# A nanobody against a Rhizobiaceae DUF982 protein

## The starting interface

The starting design is a nanobody that sets its CDR loops against a helical surface of the target, a DUF982 domain-containing protein from Rhizobiaceae. The structures are computed, and every change in binding described here is a prediction rather than a measurement.

Target sequence: MNMMITTSDVRWLSPVRVRIGYGFPETIRGPREALAYLDFRWPAIHGHFYRQAKEACLGALSDSRQTQIARDCFVEACVEARMLDEHSA

Starting nanobody: QVQLQESGGGLVQAGGSLRLSCAASEHIDDNYNMGWFRQAPGKEREFVAAIRRLLGFTYYADSVKGRFTISRDNAKRTQYLQMSSLKPEDTAVYYCAALTNPYNYEDPSNWDYWGQGTQVTVSS

Computed backbone of the complex, before any changes:
């Protein structure tokens, strides 16, 4: 039984495909997975869209109204970092 | 200093269409999202639509989905709100707005810059 209000397992209807360099594409299915990627797999240089994506994804863990905004911010961060797979939306 | 100027408001019959424009007086960098709010007499200002600058993702209030379309022309520093299938309840002053905050578009206090408003009146 969940005694706290949380949206920690929220998933995107359209996952985001990312690629680091020449590696295989990986599928990111929601804000929690995106945050792990932003925190541990991201290039060292953090631009404006990286910071927006972290903020938006953190918000989406506790507010489901932010779920789509978080996806959109994460996609923009991927474009900034040149990590978006060509077959992603 | 960013200044926003709306145009295109007016009187229109129910079922009709109208296009609003919002021009920025100076450079808005790639970080500013643009949007529209509206305020009917005696009511609070309510969110209508927003568009993100970089990739053009759009968001709409439920009351206007399928009838209104937001778009932008970054070269002209202008955004547009195409309103179709207008109803008398769409009557309001429409405000252009800009913000850098990445979420909670529905809260007017998060928006950094505002236009002066343009009246839209939809008659029965």
């Amino acid at each position: 039984m969940n005694m706290m209000i949380t949206t920690s397992d929220v998933r995107w209807l359209s996952p985001v495909r990312v690629r680091i360099g020449y590696g295989f594409p990986e599928t990111i299915r929601g804000p929690r997975e995106a945050l792990a990627y932003l925190d541990f797999r991201w290039p060292a240089i953090h631009g404006h869209f990286y910071r927006q994506a972290k903020e938006a994804c953190l918000g989406a863990l506790s507010d489901s109204r932010q779920t789509q905004i978080a996806r959109d911010c994460f996609v923009e961060a991927c474009v900034e970092a040149r990590m978006l797979d060509e077959h992603s939306a | 200093q960013v200044q926003l100027q709306e145009s295109g408001g007016g009187l229109v019959q129910a079922g009709g269409s109208l296009r609003l424009s919002c021009a920025a007086s100076e450079h808005i960098d790639d970080n500013y999202n643009m949007g529209w709010f509206r305020q009917a007499p005696g009511k609070e200002r309510e969110f209508v639509a927003a568009i993100r600058r970089l990739l053009g993702f759009t968001y709409y209030a439920d009351s206007v989905k399928g009838r209104f379309t937001i778009s932008r022309d970054n070269a002209k520093r202008t955004q547009y709100l195409q309103m179709s299938s207008l109803k008398p309840e769409d009557t309001a002053v429409y405000y252009c707005a800009a913000l850098t905050n990445p979420y909670n578009y529905e809260d007017p206090s998060n928006w950094d810059y505002w236009g002066q408003g343009t009246q839209v009146t939809v008659s029965s």

Numbering is sequential along each chain, with no antibody scheme, and all mutations are in the binder. CDR2 covers the target's Phe49 and a partly acidic stretch from Ile69 to Val79. CDR3 lies against the target's Gln52, Glu55 and Ile69, while CDR1 touches its His48. The starting design is the current lead until a mutant displaces it.

## CDR2 and the acidic helix

R52G+Y59F alters two polar contacts. Binder Arg52 forms a salt bridge with target Glu76 and a hydrogen bond with target Gln52, while binder Tyr59 rests on target Ile69 and hydrogen-bonds to Asp72. The mutant scores far below the current lead, and no reliable pose emerges. Losing the charge and the hydroxyl probably leaves the acidic helix without partners, though their separate costs are unknown.

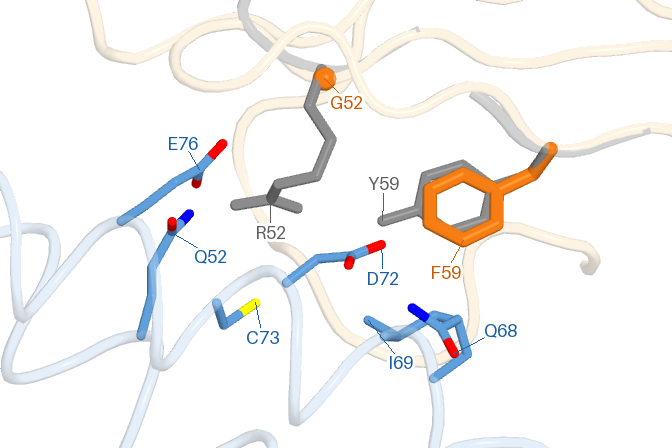
R52G+Y59F overlaid on the earlier pose near target Gln52, Asp72 and Glu76, with old side chains gray, new ones orange and target residues blue. Dashes in these pictures mark polar contacts in a single prediction; the description keeps to bonds found in a majority of the models.

Y59I alone replaces the tyrosine that meets target Ile69 and Asp72. Predicted affinity decreases sharply, and the complex cannot be modelled with confidence. Isoleucine is hydrophobic but shorter and unable to donate a side-chain hydrogen bond, which suggests that the site needs tyrosine's reach, its hydroxyl or both.

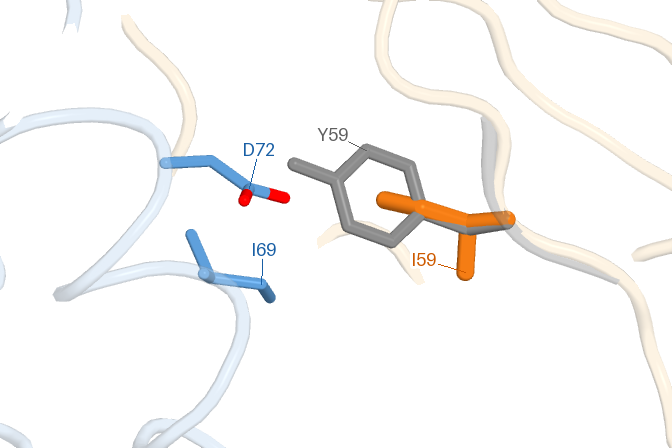
Y59I overlaid on the earlier pose beside target Ile69 and Asp72.

F57R puts a positive charge in place of the ring lying across target Asp72, Val75 and Glu76. The result is a large predicted loss, with no dependable pose. Arginine might seem suited to the acids, but a flat, nonpolar face probably fits better over the valine and the acids' carbon stems.

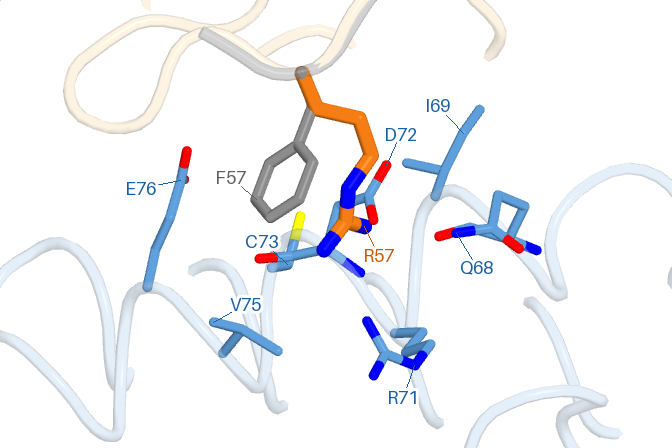
F57R overlaid on the earlier pose near target Arg71, Asp72, Val75 and Glu76.

F57R+N104Q pairs that mutation with a change to CDR3's Asn104, which only grazes target Gln66 and Ile69. Predicted binding is weaker than the current lead's, though less severely than with F57R alone. Binder Gln104 reaches target Arg65, and binder Arg53 gains a salt bridge to target Glu76, which may soften the loss. However, the new Arg57 sits near the target's Arg71, where repulsion is likely, and binder Arg52 loses its hydrogen bond to target Gln52.

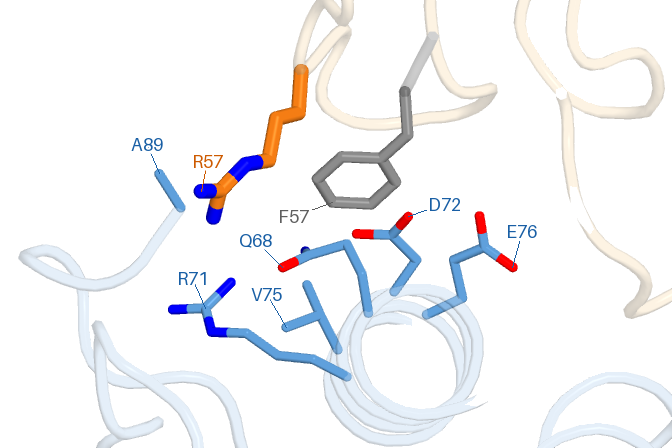
F57R among target Arg71, Asp72, Val75 and Glu76.

L54Y enlarges a CDR2 leucine that lies against target Phe49 and Glu76. Predicted affinity increases, and this mutant becomes the current lead. Tyrosine keeps those contacts and extends to target Val79, so the gain likely comes from covering more of the hydrophobic patch.

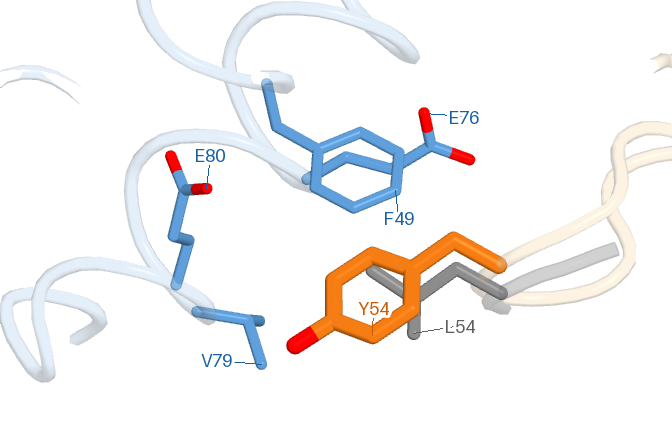
L54Y beside target Phe49, Glu76, Val79 and Glu80.

Y59I is now tested on the Tyr54 background, again removing the ring on target Ile69 and the hydrogen bond to Asp72. It scores far below the current lead and yields no trustworthy pose. The extra packing at binder position 54 apparently cannot make up for losing Tyr59.

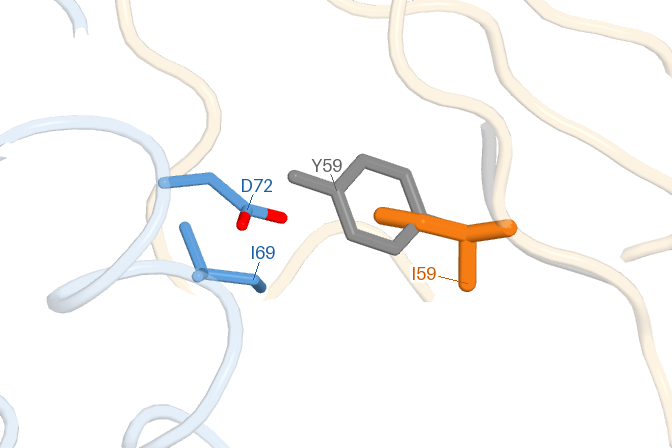
Y59I overlaid on the Tyr54 design's pose, with target Ile69 and Asp72.

L55F+Y103K changes binder Leu55, which contacts target Val75, Glu76 and Val79, and binder Tyr103. The latter hydrogen-bonds to target Glu55 in the starting design but now only skims Glu55, Gln66 and Ile69. Predicted affinity is much lower, and the binder's placement is uncertain. Phenylalanine may crowd CDR2, or lysine may be repelled by the target's Arg65, but the pair cannot be separated.

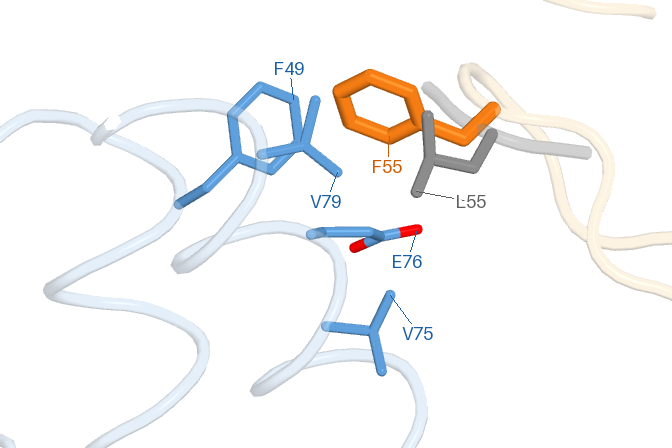
L55F near target Phe49, Val75, Glu76 and Val79.

Y54E swaps the ring spanning target Phe49, Glu76 and Val79 for an acid. Predicted binding is far weaker. Glutamate still touches Phe49 and Glu76 but misses Val79, while binder Leu55 loses target Val79 and binder Phe57 loses target Glu76. A negative charge close to the target's Glu76 and Glu80 probably compounds the lost packing.

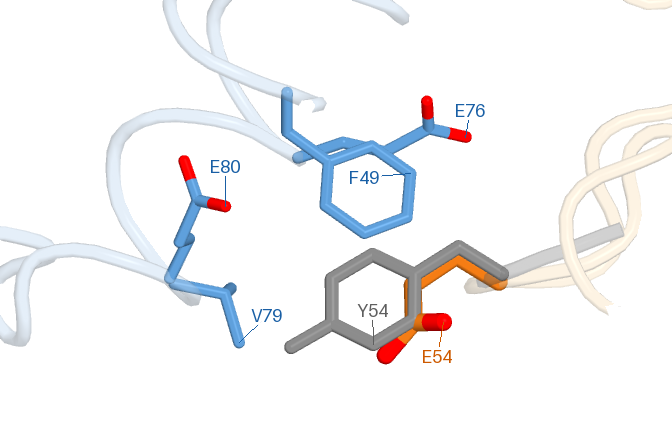
Y54E with target Phe49, Glu76, Val79 and Glu80.

R52P+Y105I replaces the arginine bonded to target Gln52 and Glu76, along with a CDR3 tyrosine resting on target Ile69. This brings a large predicted loss and no credible pose. Proline cannot form the salt bridge and may distort CDR2, although the smaller side chain at position 105 could also contribute.

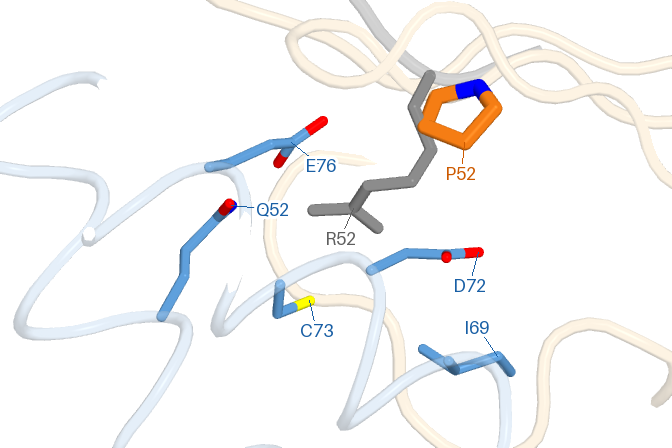
R52P overlaid on the earlier pose near target Gln52, Asp72 and Glu76.

R52N+F57H puts a neutral amide in place of the same arginine, and a smaller, polar ring in place of the phenylalanine over target Asp72, Val75 and Glu76. Predicted affinity decreases steeply, leaving the pose unresolved. Every mutant lacking Arg52 fares this way, consistent with a need for its long, charged side chain, though each also carries a second mutation.

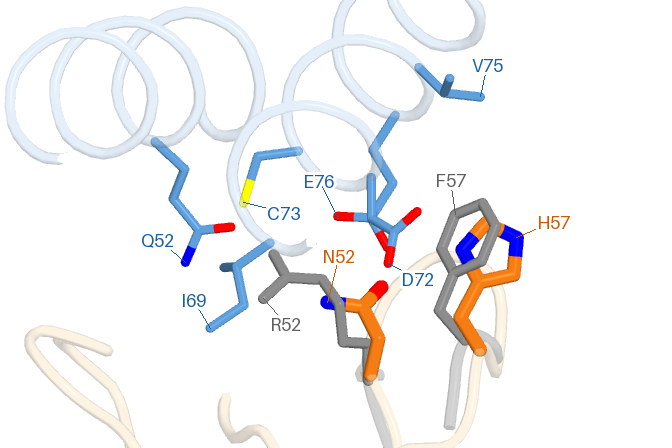
R52N+F57H overlaid on the earlier pose near target Gln52, Asp72, Val75 and Glu76.

## The Phe49 patch and the CDR3 edge

N31Y+Y103S changes two residues that make little contact in the current lead: Asn31 brushes target His48, and Tyr103 skims target Glu55, Gln66 and Ile69. The mutant scores above the current lead and replaces it. Binder Tyr31 lies against target His48 and Phe49, Ser103 stays marginal, and binder Pro102 picks up target Glu55. The new aromatic packing is the likeliest source of the gain, but neither mutation is tested alone.

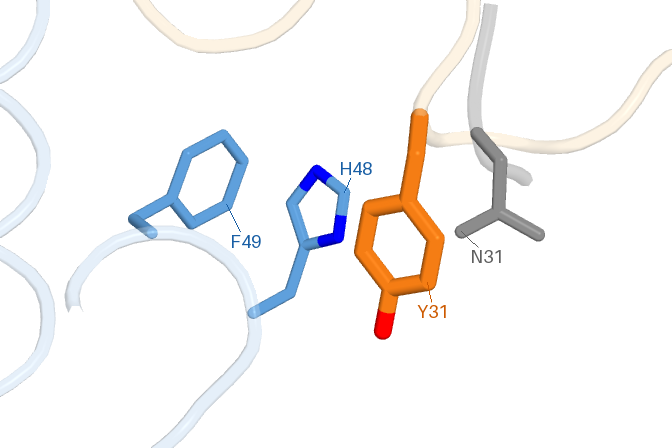
N31Y beside target His48 and Phe49.

Y54H+N101T shrinks the ring on target Phe49, Glu76 and Val79 and alters a CDR3 asparagine that lightly touches target Gln52 and Glu55. Predicted binding is much weaker. His54 falls short of Val79, and Thr101 makes no lasting contact. As with Y54E, binder Leu55 and Phe57 also lose packing, hinting that a small polar residue at position 54 loosens CDR2, though N101T may share the blame.

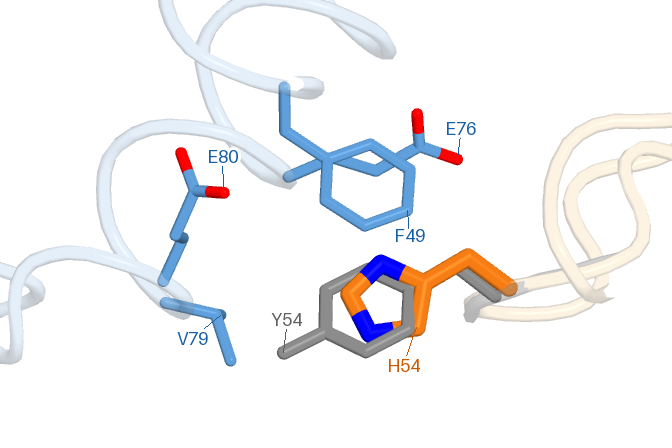
Y54H with target Phe49, Glu76, Val79 and Glu80.

Y54L+S103W returns the tyrosine over target Phe49, Glu76 and Val79 to leucine, and enlarges the serine at the fringe of target Gln66 and Ile69. Predicted affinity is lower. Trp103 reaches target Gly59 and Gln66, but Leu54 gives up Val79. Since leucine already scores below tyrosine on the starting background, the reversion plausibly explains the loss, leaving tryptophan's own effect unclear.

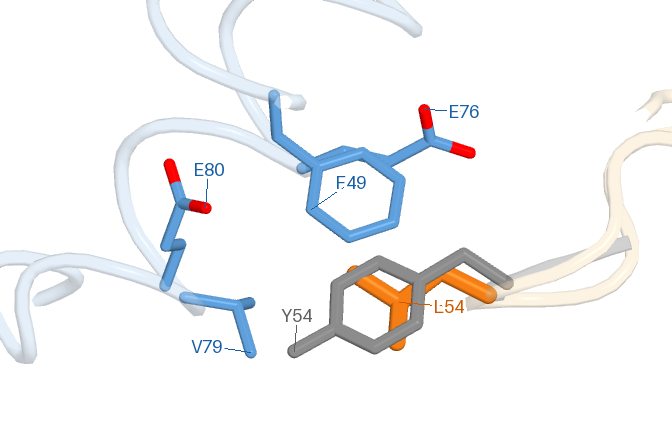
Y54L with target Phe49, Glu76, Val79 and Glu80.

N33T+S103Y changes CDR1's Asn33, which has no stable contact with the target, and restores tyrosine in place of the serine near target Gln66 and Ile69. This is a predicted gain, and both mutations pass into the current lead. Tyr103 now settles on target Gly59 and Gln66, where glycine's lack of a side chain leaves room for a ring.

Thr33 also stays clear of the target, yet binder Asp30 gains target Phe49, and binder Tyr31 gains packing and a backbone hydrogen bond with target Gln52. Binder Leu55 and Pro102 give up some packing. Threonine may reposition CDR1, but its share of the gain is unknown.

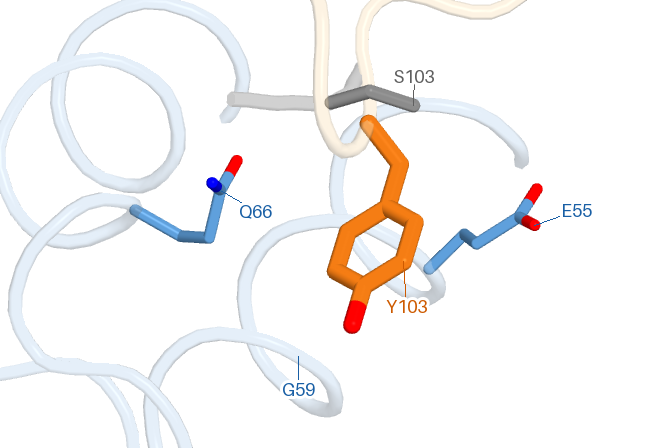
S103Y near target Glu55, Gly59 and Gln66.

D30N removes the charge from the CDR1 aspartate touching target Phe49. Predicted affinity is essentially unchanged, and the current lead stays. Asparagine makes the same contact, so the charge seems to matter little here.

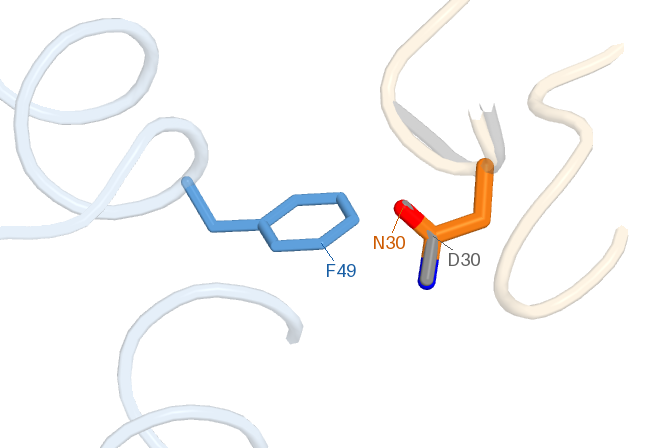
D30N beside target Phe49.

P102N+E106D replaces the CDR3 proline now seated on target Gln52, Ile69 and Cys73, and shortens a glutamate that grazes target Arg65. The mutant scores about level with the current lead and is not kept. Asn102 only brushes Gln52, Asp106 makes no consistent contact, and CDR1 loses its recent gains. In exchange, binder Leu55 regains target Val75 and Val79, and binder Tyr103 hydrogen-bonds to target Gln66, so the changes may roughly cancel.

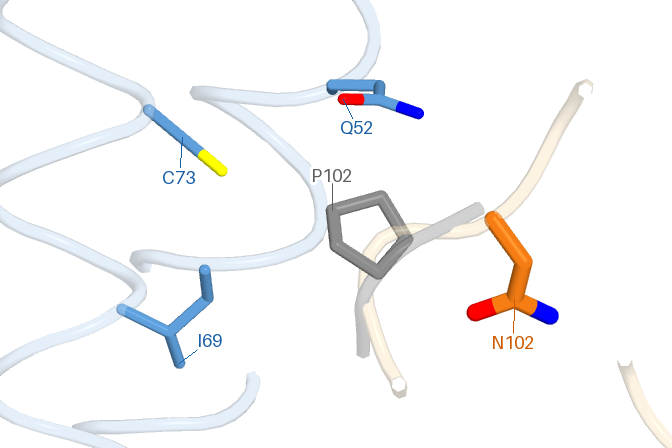
P102N near target Gln52, Ile69 and Cys73.

## The aromatic residues of CDR1 and CDR2

Y31N+F57V removes two rings: Tyr31, on target His48, Phe49 and Gln52, and Phe57, on target Asp72, Val75 and Glu76. Predicted affinity is far lower. Asn31 keeps only His48 and Val57 only Asp72, while binder Leu55 loses a backbone hydrogen bond to target Glu76. Both replacements probably cover too little surface, and a few contacts gained elsewhere do not compensate.

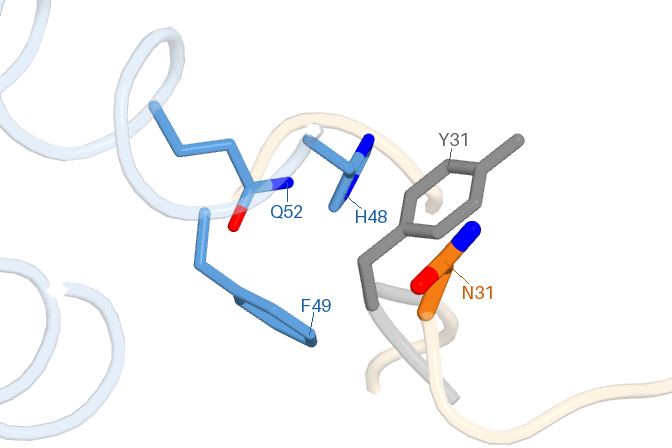
Y31N with target His48, Phe49 and Gln52.

Y31M+Y54H replaces both tyrosines that meet target Phe49, the first also touching His48 and Gln52, the second Glu76 and Val79. The predicted loss is large, and no convincing pose is found. This agrees with the earlier His54 mutant, so it says little about methionine itself.

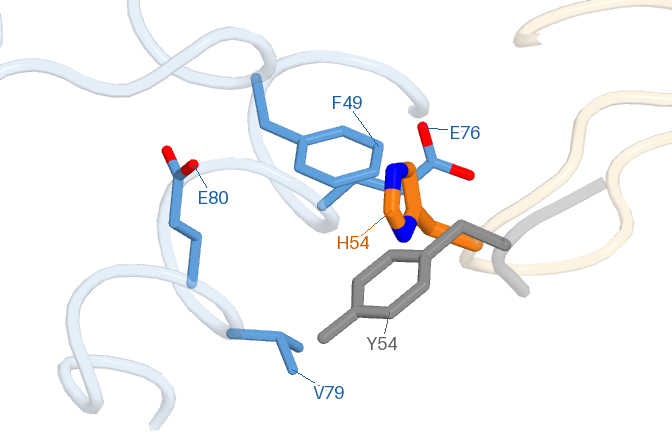
Y54H overlaid on the earlier pose near target Phe49, Glu76 and Val79.

Y31G+Y54L exchanges the same tyrosines around target Phe49 for glycine and the original leucine. Predicted binding is weaker, though less drastically. Gly31 keeps the backbone hydrogen bond to target Gln52 but loses the ring's packing, Leu54 again misses target Val79, and binder Arg52 packs less extensively. The milder loss suggests that leucine suits this patch better than histidine, although position 31 differs too.

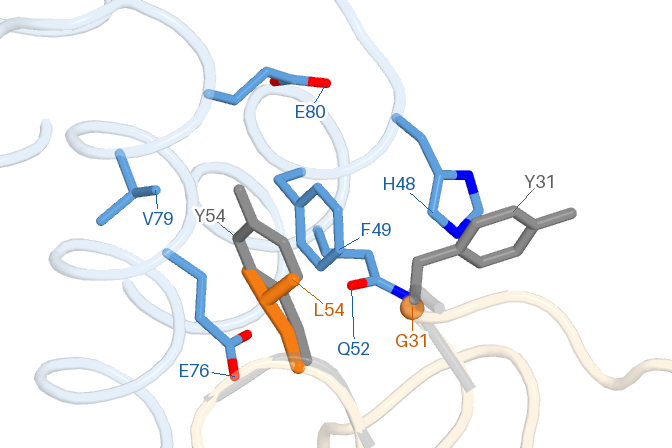
Y31G+Y54L near target His48, Phe49, Gln52, Glu76 and Val79.

## What the target wants

The best design overall is the current lead established by N33T+S103Y. It differs from the start by N31Y+N33T+L54Y, with position 103 back at tyrosine. It scores far above the starting design, and its interface is modelled with confidence.

Final nanobody: QVQLQESGGGLVQAGGSLRLSCAASEHIDDYYTMGWFRQAPGKEREFVAAIRRYLGFTYYADSVKGRFTISRDNAKRTQYLQMSSLKPEDTAVYYCAALTNPYNYEDPSNWDYWGQGTQVTVSS

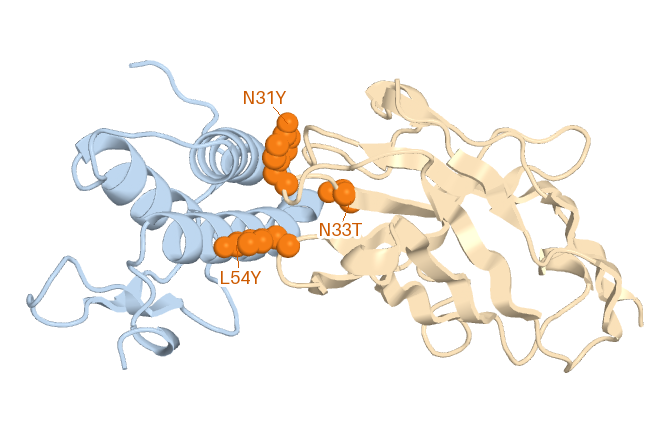
The final complex, with the target pale blue, the binder pale orange and side chains that differ from the start as orange spheres.

The predictions favor keeping the CDR2 core: a long positive side chain, Arg52, for target Glu76 and Gln52; a nonpolar ring, Phe57, over target Val75 and its acidic neighbors; and Tyr59 for packing on target Ile69 and hydrogen bonding to Asp72. Tyr59 and Phe57 are supported by single mutations, Arg52 only by pairs.

They also favor large aromatic residues around the target's Phe49. Binder Tyr54, which reaches target Val79, is the clearest case, and Tyr31 against target His48 is supported by paired mutations. Thr33 and Tyr103 are favored together, with the ring over target Gly59. Binder position 30 accepts aspartate or asparagine, and positions 102 and 106 tolerate the one paired change tried.

The predictions argue against an acid or a small polar ring at binder position 54, arginine at 57 near the target's Arg71, isoleucine at 59, and trading the interface's CDR1 and CDR2 rings for smaller side chains. Although this surface is acidic, the modelled gains go mainly with broader aromatic packing around the existing salt bridge.